# Mutating a minibinder against a WXG100 family protein

The target is a WXG100 family type VII secretion target from Microbacteriaceae.

Target sequence: MLMSSWAMSGAAGQVRTIDGNLERLLSQLVTAGVWTGPDADRFAQDWYDQVHTPLVAAANKMDSIAFETLD

Starting minibinder, 74 residues: NLRAPLKELKALIEARREKGGDETDPLDEILESLAEDLVDFVEDGERYPDPRAVEFAEAIYEEAVKQLVEIVKQ

Backbone model:
Amino acid sequence: MLMSSWAMSGAAGQVRTIDGNLERLLSQLVTAGVWTGPDADRFAQDWYDQVHTPLVAAANKMDSIAFETLD
Amino acid sequence: NLRAPLKELKALIEARREKGGDETDPLDEILESLAEDLVDFVEDGERYPDPRAVEFAEAIYEEAVKQLVEIVKQ
């Protein structure tokens, strides 16, 4: 039980790391001026809504489950 | 081809379920759902006129799912 809770909390951290790595890649594309315009803005918004938000939500859920499993 | 990493993740989860008995691990459910959402993101990318958007969506998806597979392997 504690090992499973510990693994879940560790997984949440790994998911947040994935989110940060992907956000960095997106920033290099859009912020650095490699790709600009309405299509680039829409892609960045879609990434935020469809990749970033689900990654953060999954990590938060993993932390919530880990906390409940501790007790 | 884009679904190959998703199939690998699902196979690993099924193998873990068989080793761990009948109980479904909440971690596996969350990771599988997340991977499916990422595939949906890539498939929506076909509507972008710039082929760079498609390449970037594929790169983001592939990297994300590869890292999710590594989590399940632990």

All structures and binding outcomes here are predicted by a model, and none has been measured.

## 1. I30R, D37E and F41L

Three mutations change the binder's second helix. The model cannot place the starting design reliably on the target, so the old residues have no known partners.

The mutant ranks lower, and the starting design remains the working design. Its placement is also uncertain, which leaves no contacts to explain the drop.

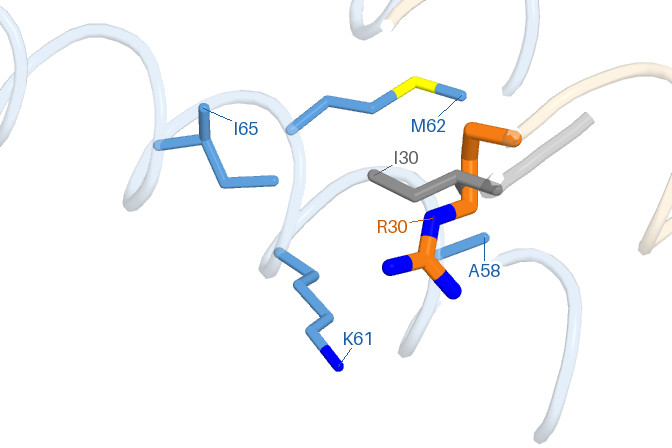
I30R near target A58, K61, M62 and I65, with the old side chain gray, the new one orange and target residues blue. These views use one predicted model apiece and draw its polar contacts as dashes; a bond that most other predictions lack is treated as absent in the text.

## 2. A53Y

A53Y puts a large aromatic ring on the binder's third helix, where the alanine has no established contacts.

This mutant scores far above the start and becomes the working design. The complex now has a defined arrangement, with Y53 resting against target W35, F43 and D46 and hydrogen bonding to D46. Tyrosine probably suits this mixed patch because it offers a ring to the aromatics and a hydroxyl to the acid.

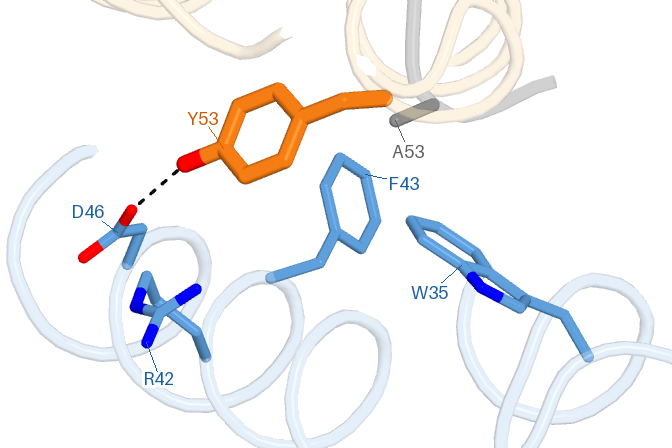
A53Y with target W35, R42, F43 and D46.

## 3. P26R, Y48R and F56G

On the binder, P26 grazes target M8 and I65, the loop residue Y48 leans on target R42, and F56 sits against target L29, W35 and F43.

The predicted effect is positive, and all three mutations are kept. R26 lies along target I65 and forms a salt bridge with target E68, while R48 forms one with target D46. G56 retains only slight contact with target L29 and F43, and binder E23 picks up target S4. The salt bridges may outweigh the lost ring and the like charges nearby, target K61 and R42, but the mutations' separate contributions are unknown.

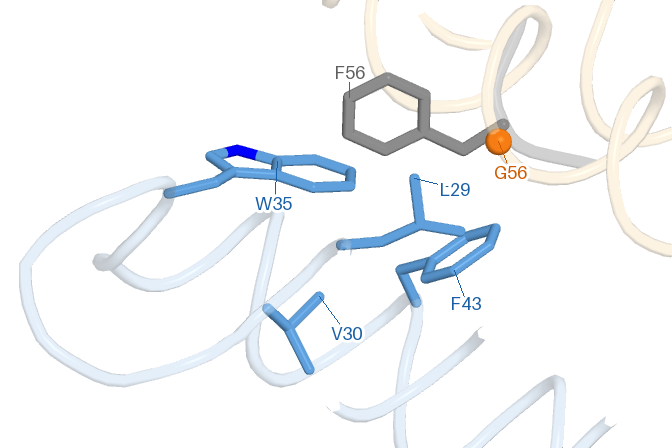
F56G with target L29, V30, W35 and F43.

## 4. R52H

Binder R52, on the third helix, lies against W35 in a target loop. Here it becomes histidine.

The swap is predicted to be tolerated, with about the same rank, and the working design keeps R52. Histidine also contacts target W35, suggesting that either flat side chain can cover the tryptophan.

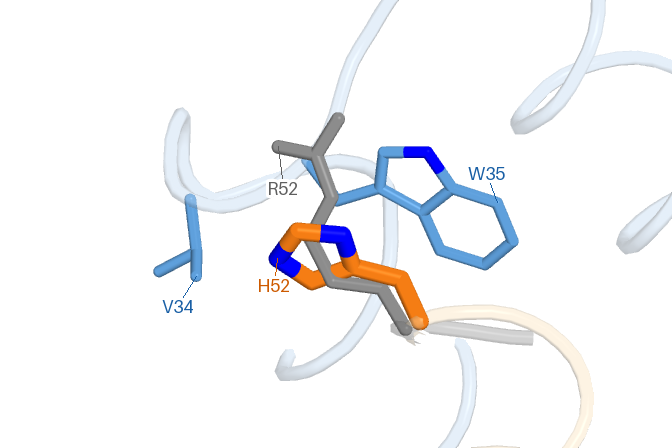
R52H with target V34 and W35.

## 5. F41N, Y53D and A64M

Binder F41 nestles among target F43, D46, W47, Q50 and V51. Binder Y53 meets target W35, R42, F43 and D46, and binder A64 touches target L22.

The mutant scores far below the working design and is set aside. It no longer settles into a reliable position. Losing two well-connected rings is a plausible cause, as is putting an acid near target D46, though the larger residue at 64 could also contribute.

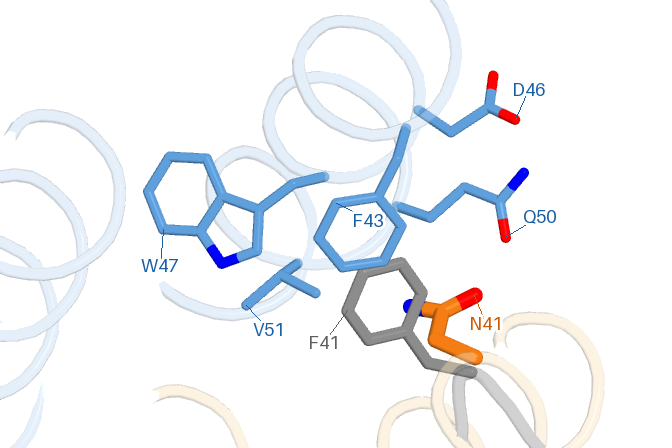
F41N with target F43, D46, W47, Q50 and V51.

## 6. F41T

This time binder F41 changes alone, giving up the ring that sits by target F43, W47 and V51 for a small, polar threonine.

The mutation is predicted to be severely damaging, so F41 stays. T41 hydrogen bonds to target Q50 but loses the ring's packing. Other contacts shift too: binder Y53 stops resting on target D46, binder L68 leaves target I18, and binder I60 trades target V51 for L26 and F43. A hydrogen bond is apparently poor compensation for a ring that helps seat the whole binder.

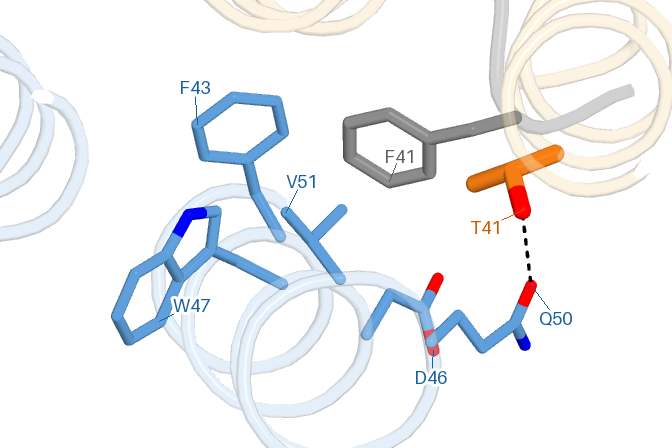
F41T with target F43, D46, W47, Q50 and V51.

## 7. R26F, Y53V and E63A

Binder R26 pairs with target E68, binder Y53 covers the patch around target W35 and D46, and binder E63 rests on target L22.

Replacing all three ranks far lower, and none of the changes is kept. The model cannot dock this mutant with confidence. Valine lacks tyrosine's reach and hydroxyl, which makes Y53V a suspect given mutant 2, but the charged partner for target E68 disappears as well.

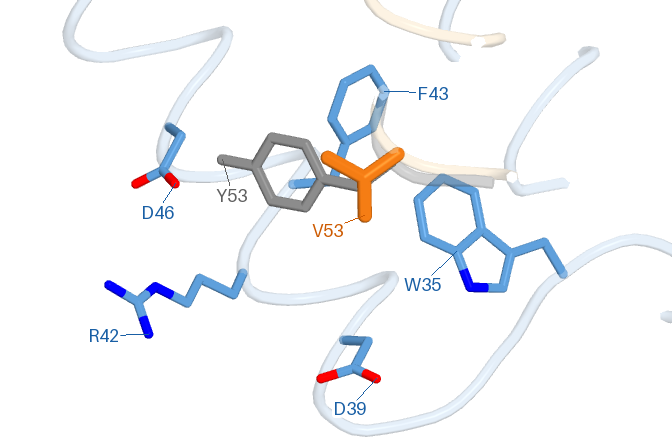
Y53V with target W35, D39, R42, F43 and D46.

## 8. R52Y, I60F and I71F

Three aromatics enter the binder's third helix. They replace R52, which touches target W35; I60, which fits among target L22, L25, W47 and V51; and I71, which meets target Q14.

The predicted effect is strongly negative, leaving the working design unchanged. No dependable complex emerges. Position 60 is already well surrounded, so a rigid ring there may be too bulky, although this mutant cannot single it out.

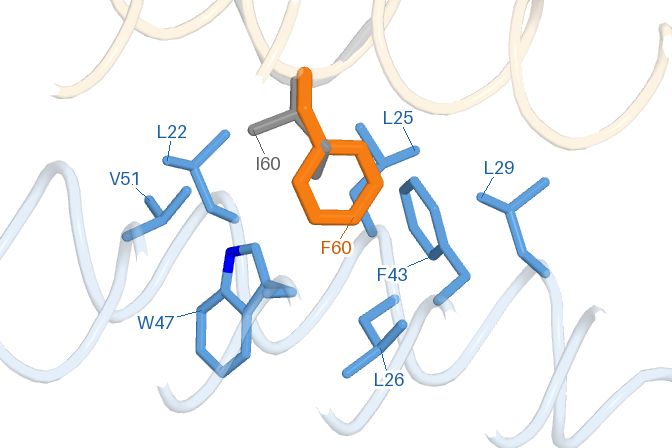
I60F with target L22, L25, L26, L29, F43, W47 and V51.

## 9. A64R

The methyl group of binder A64 touches target L22. Arginine makes this side chain long and positively charged.

The mutant scores far below the working design and is dropped. Its position on the target becomes uncertain. The likely problem is forcing a large, charged group against a close hydrophobic surface, a reading consistent with the bulky methionine in mutant 5.

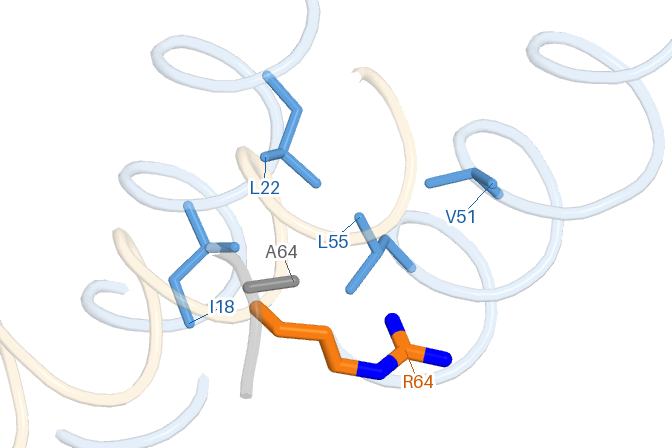
A64R laid onto the earlier design's pose, with target I18, L22, V51 and L55.

## 10. A59L and A64G

One residue on the binder's third helix grows and another shrinks. A59 just reaches target L25, while A64 sits against target L22.

The pair is predicted to be advantageous and joins the working design. L59 brushes target L25 and L29, and G64 lightly touches target I18 and L22. Leucine may add hydrophobic cover while glycine lets the helix lie closer, but these faint contacts do not establish which matters.

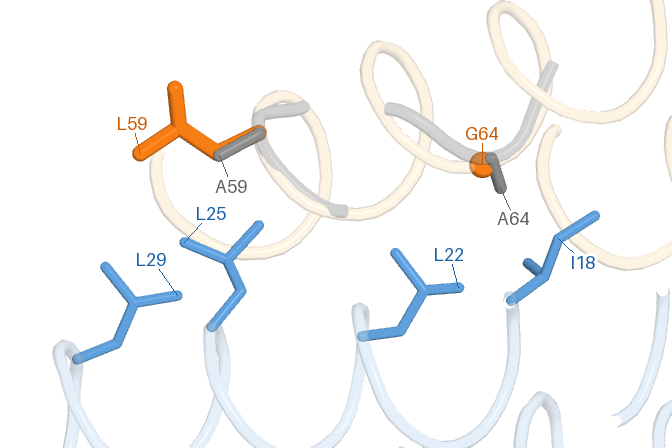
A64G and A59L with target I18, L22, L25 and L29.

## 11. E63T

Binder E63, an acid lying against target L22, becomes a shorter, uncharged threonine.

The mutant ranks about level with the working design, which retains E63. Threonine keeps the contact with target L22, so it probably depends on the side chain's carbon atoms more than its charge.

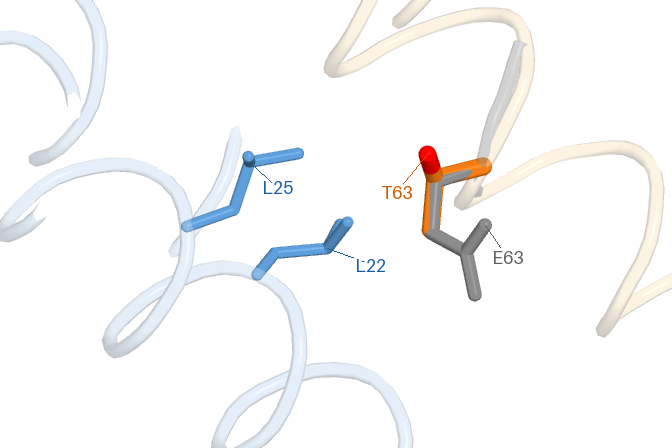
E63T with target L22 and L25.

## 12. D37E, F41Y and R52Y

Binder D37 skims target Q50 and P54, binder F41 occupies its site beside target F43 and W47, and binder R52 touches target W35.

Together the mutations rank lower and are not kept. Y52 reaches target L29 and V34 as well as W35, but Y41 loses target F43, and E37 only skims target P54. Binder L34 also loses target A58, and binder Y53 loses target R42. The added hydroxyl at 41 may disturb a snug fit, though the other mutations could share the blame.

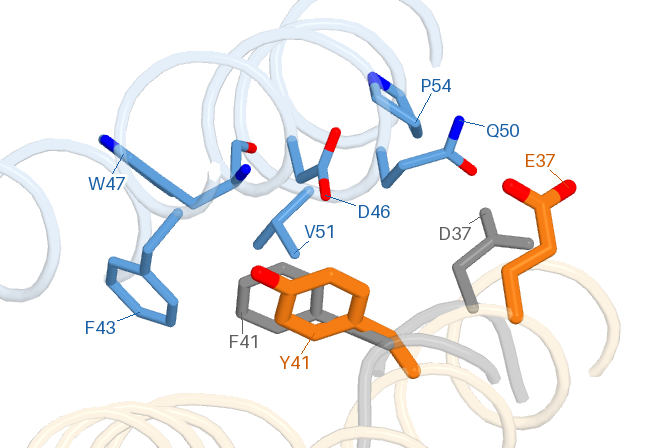
F41Y and D37E with target F43, D46, W47, Q50, V51 and P54.

## 13. E23S and L34T

On the binder's second helix, E23 has marginal contact with target M8 and T69, and L34 sits among target V15, P54, L55 and A58.

The predicted effect is roughly neutral, and the working design stands. T34 keeps only light contact with target L55 and A58, while S23 hydrogen bonds to the backbone of target M1. Either the gain offsets the loss, or L34 matters less than its contacts suggest.

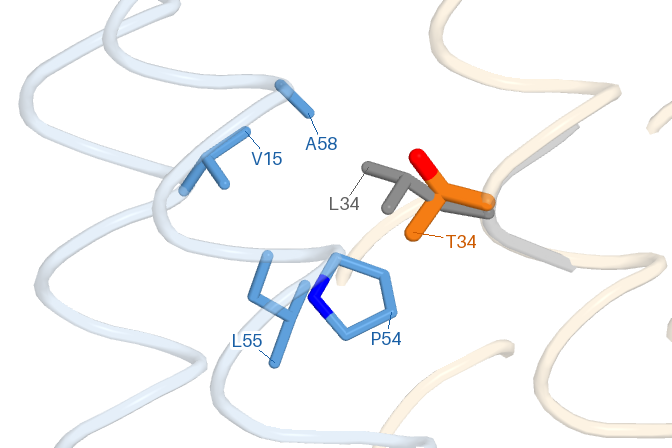
L34T with target V15, P54, L55 and A58.

## 14. A57M

Binder A57, on the third helix, only just touches target F43. Methionine offers a longer, flexible hydrophobic side chain.

The mutant ranks far lower, so alanine stays. M57 makes fuller contact with target F43, while binder D50 stops resting on target D39. These contacts explain little of so large a drop, but the extra bulk may wedge the neighboring surfaces apart.

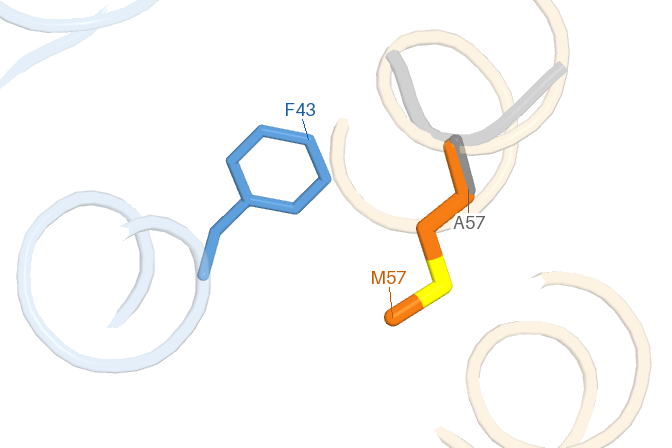
A57M with target F43.

## 15. R48K and Q74E

Binder R48 lies against target R42 and forms a salt bridge with target D46. At the binder's C terminus, Q74 hydrogen bonds to target Q14.

This pair is predicted to be damaging and is discarded. K48 preserves the salt bridge but leaves target R42, and E74 has no lasting partner. Binder D50 loses its hydrogen bond to target W35, binder Y53 loses target R42, and binder D44 comes near the like charge of target D46. Arginine's flat tip may help organize this loop, although the lost terminal hydrogen bond could also count.

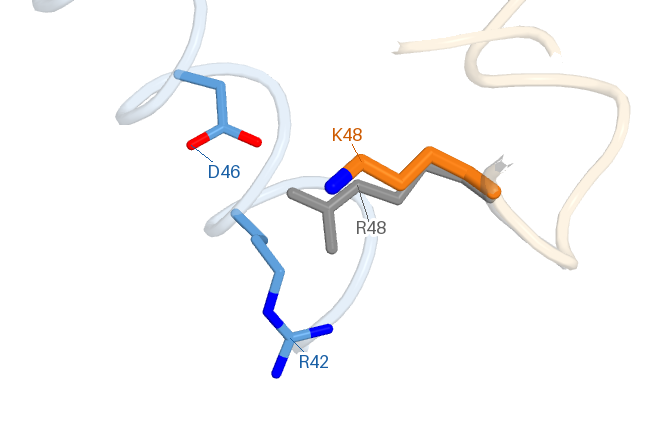
R48K with target R42 and D46.

## 16. K19Y and D50N

K19, on the binder's first helix, has no consistent target contact. Binder D50 hydrogen bonds to target W35 and sits against another acid, target D39.

The mutant scores about the same and is not adopted. Y19 finds no partner either. N50 hydrogen bonds to target D39 instead of W35, binder R52 bonds to the backbone of target V34, and binder R48 stops resting on target R42. Relief of charge repulsion may be balanced by the lost contacts.

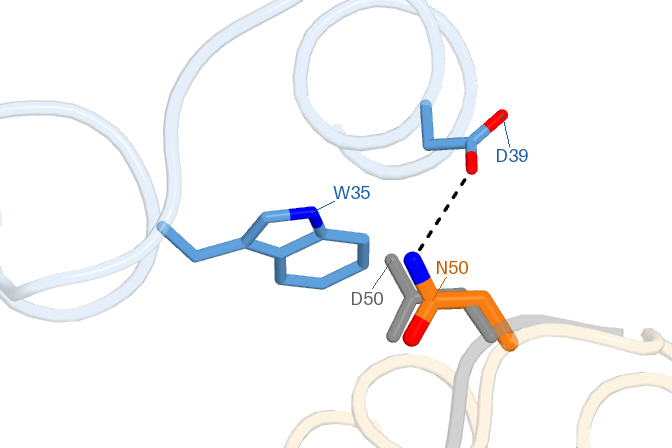
D50N with target W35 and D39.

## 17. K19V

Binder K19, which makes no steady contribution to the interface, now changes alone to valine.

The mutation is predicted to be tolerated, without a gain, so K19 remains. Like lysine and tyrosine, valine does not engage the target, which probably explains the indifference.

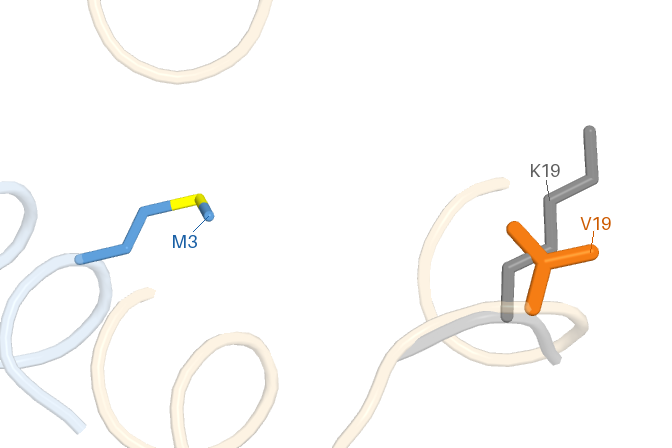
K19V with target M3.

## 18. E23L and L31Y

Two residues on the binder's second helix become more substantial hydrophobic surfaces. E23 currently grazes target M8 and T69, and L31 grazes target M62.

The rank is essentially unchanged, and neither mutation is kept. L23 rests against target M3, M8 and T69, Y31 contacts target M62, and binder L27 gains target M3. Added contact at this end of the interface seems to bring little benefit.

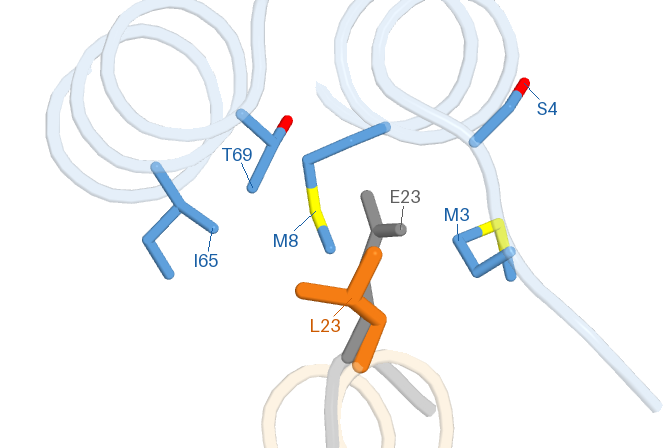
E23L with target M3, S4, M8, I65 and T69.

## What the target wants from a binder

The best design is mutant 10, which carries P26R, Y48R, A53Y, F56G, A59L and A64G. It ranks far above the start and has a confidently predicted interface.

Final sequence: NLRAPLKELKALIEARREKGGDETDRLDEILESLAEDLVDFVEDGERRPDPRYVEGAELIYEEGVKQLVEIVKQ

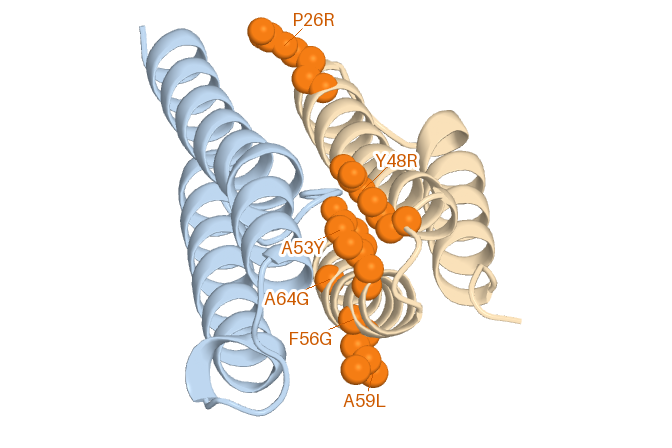
The final complex, with the target pale blue, the binder pale orange and side chains that differ from the start as orange spheres.

The predictions favor two aromatic anchors on the binder: tyrosine at 53, meeting target W35, F43 and D46, and phenylalanine at 41, beside target F43, W47 and V51. Each is supported by a single mutation with a large effect.

Hydrophobic binder residues continue along the target's helices. I60 meets target L25, L29, W47 and V51, while L27, I30, L34 and L38 cover a strip from target M8 and M62 to V51, and L68 meets target I18. At the edges, the favored design pairs binder R26 and R48 with target E68 and D46, and binder Q67 and Q74 with target N21 and Q14. None of these residues is tested alone.

The predictions also favor small residues where the binder's third helix runs close to the target, with alanine at 57 and glycine or alanine at 64. Binder positions 19, 23, 52 and 63 accept some variation. The changes to avoid are shrinking either aromatic anchor and adding long side chains at 57 or 64, even when they offer more contact.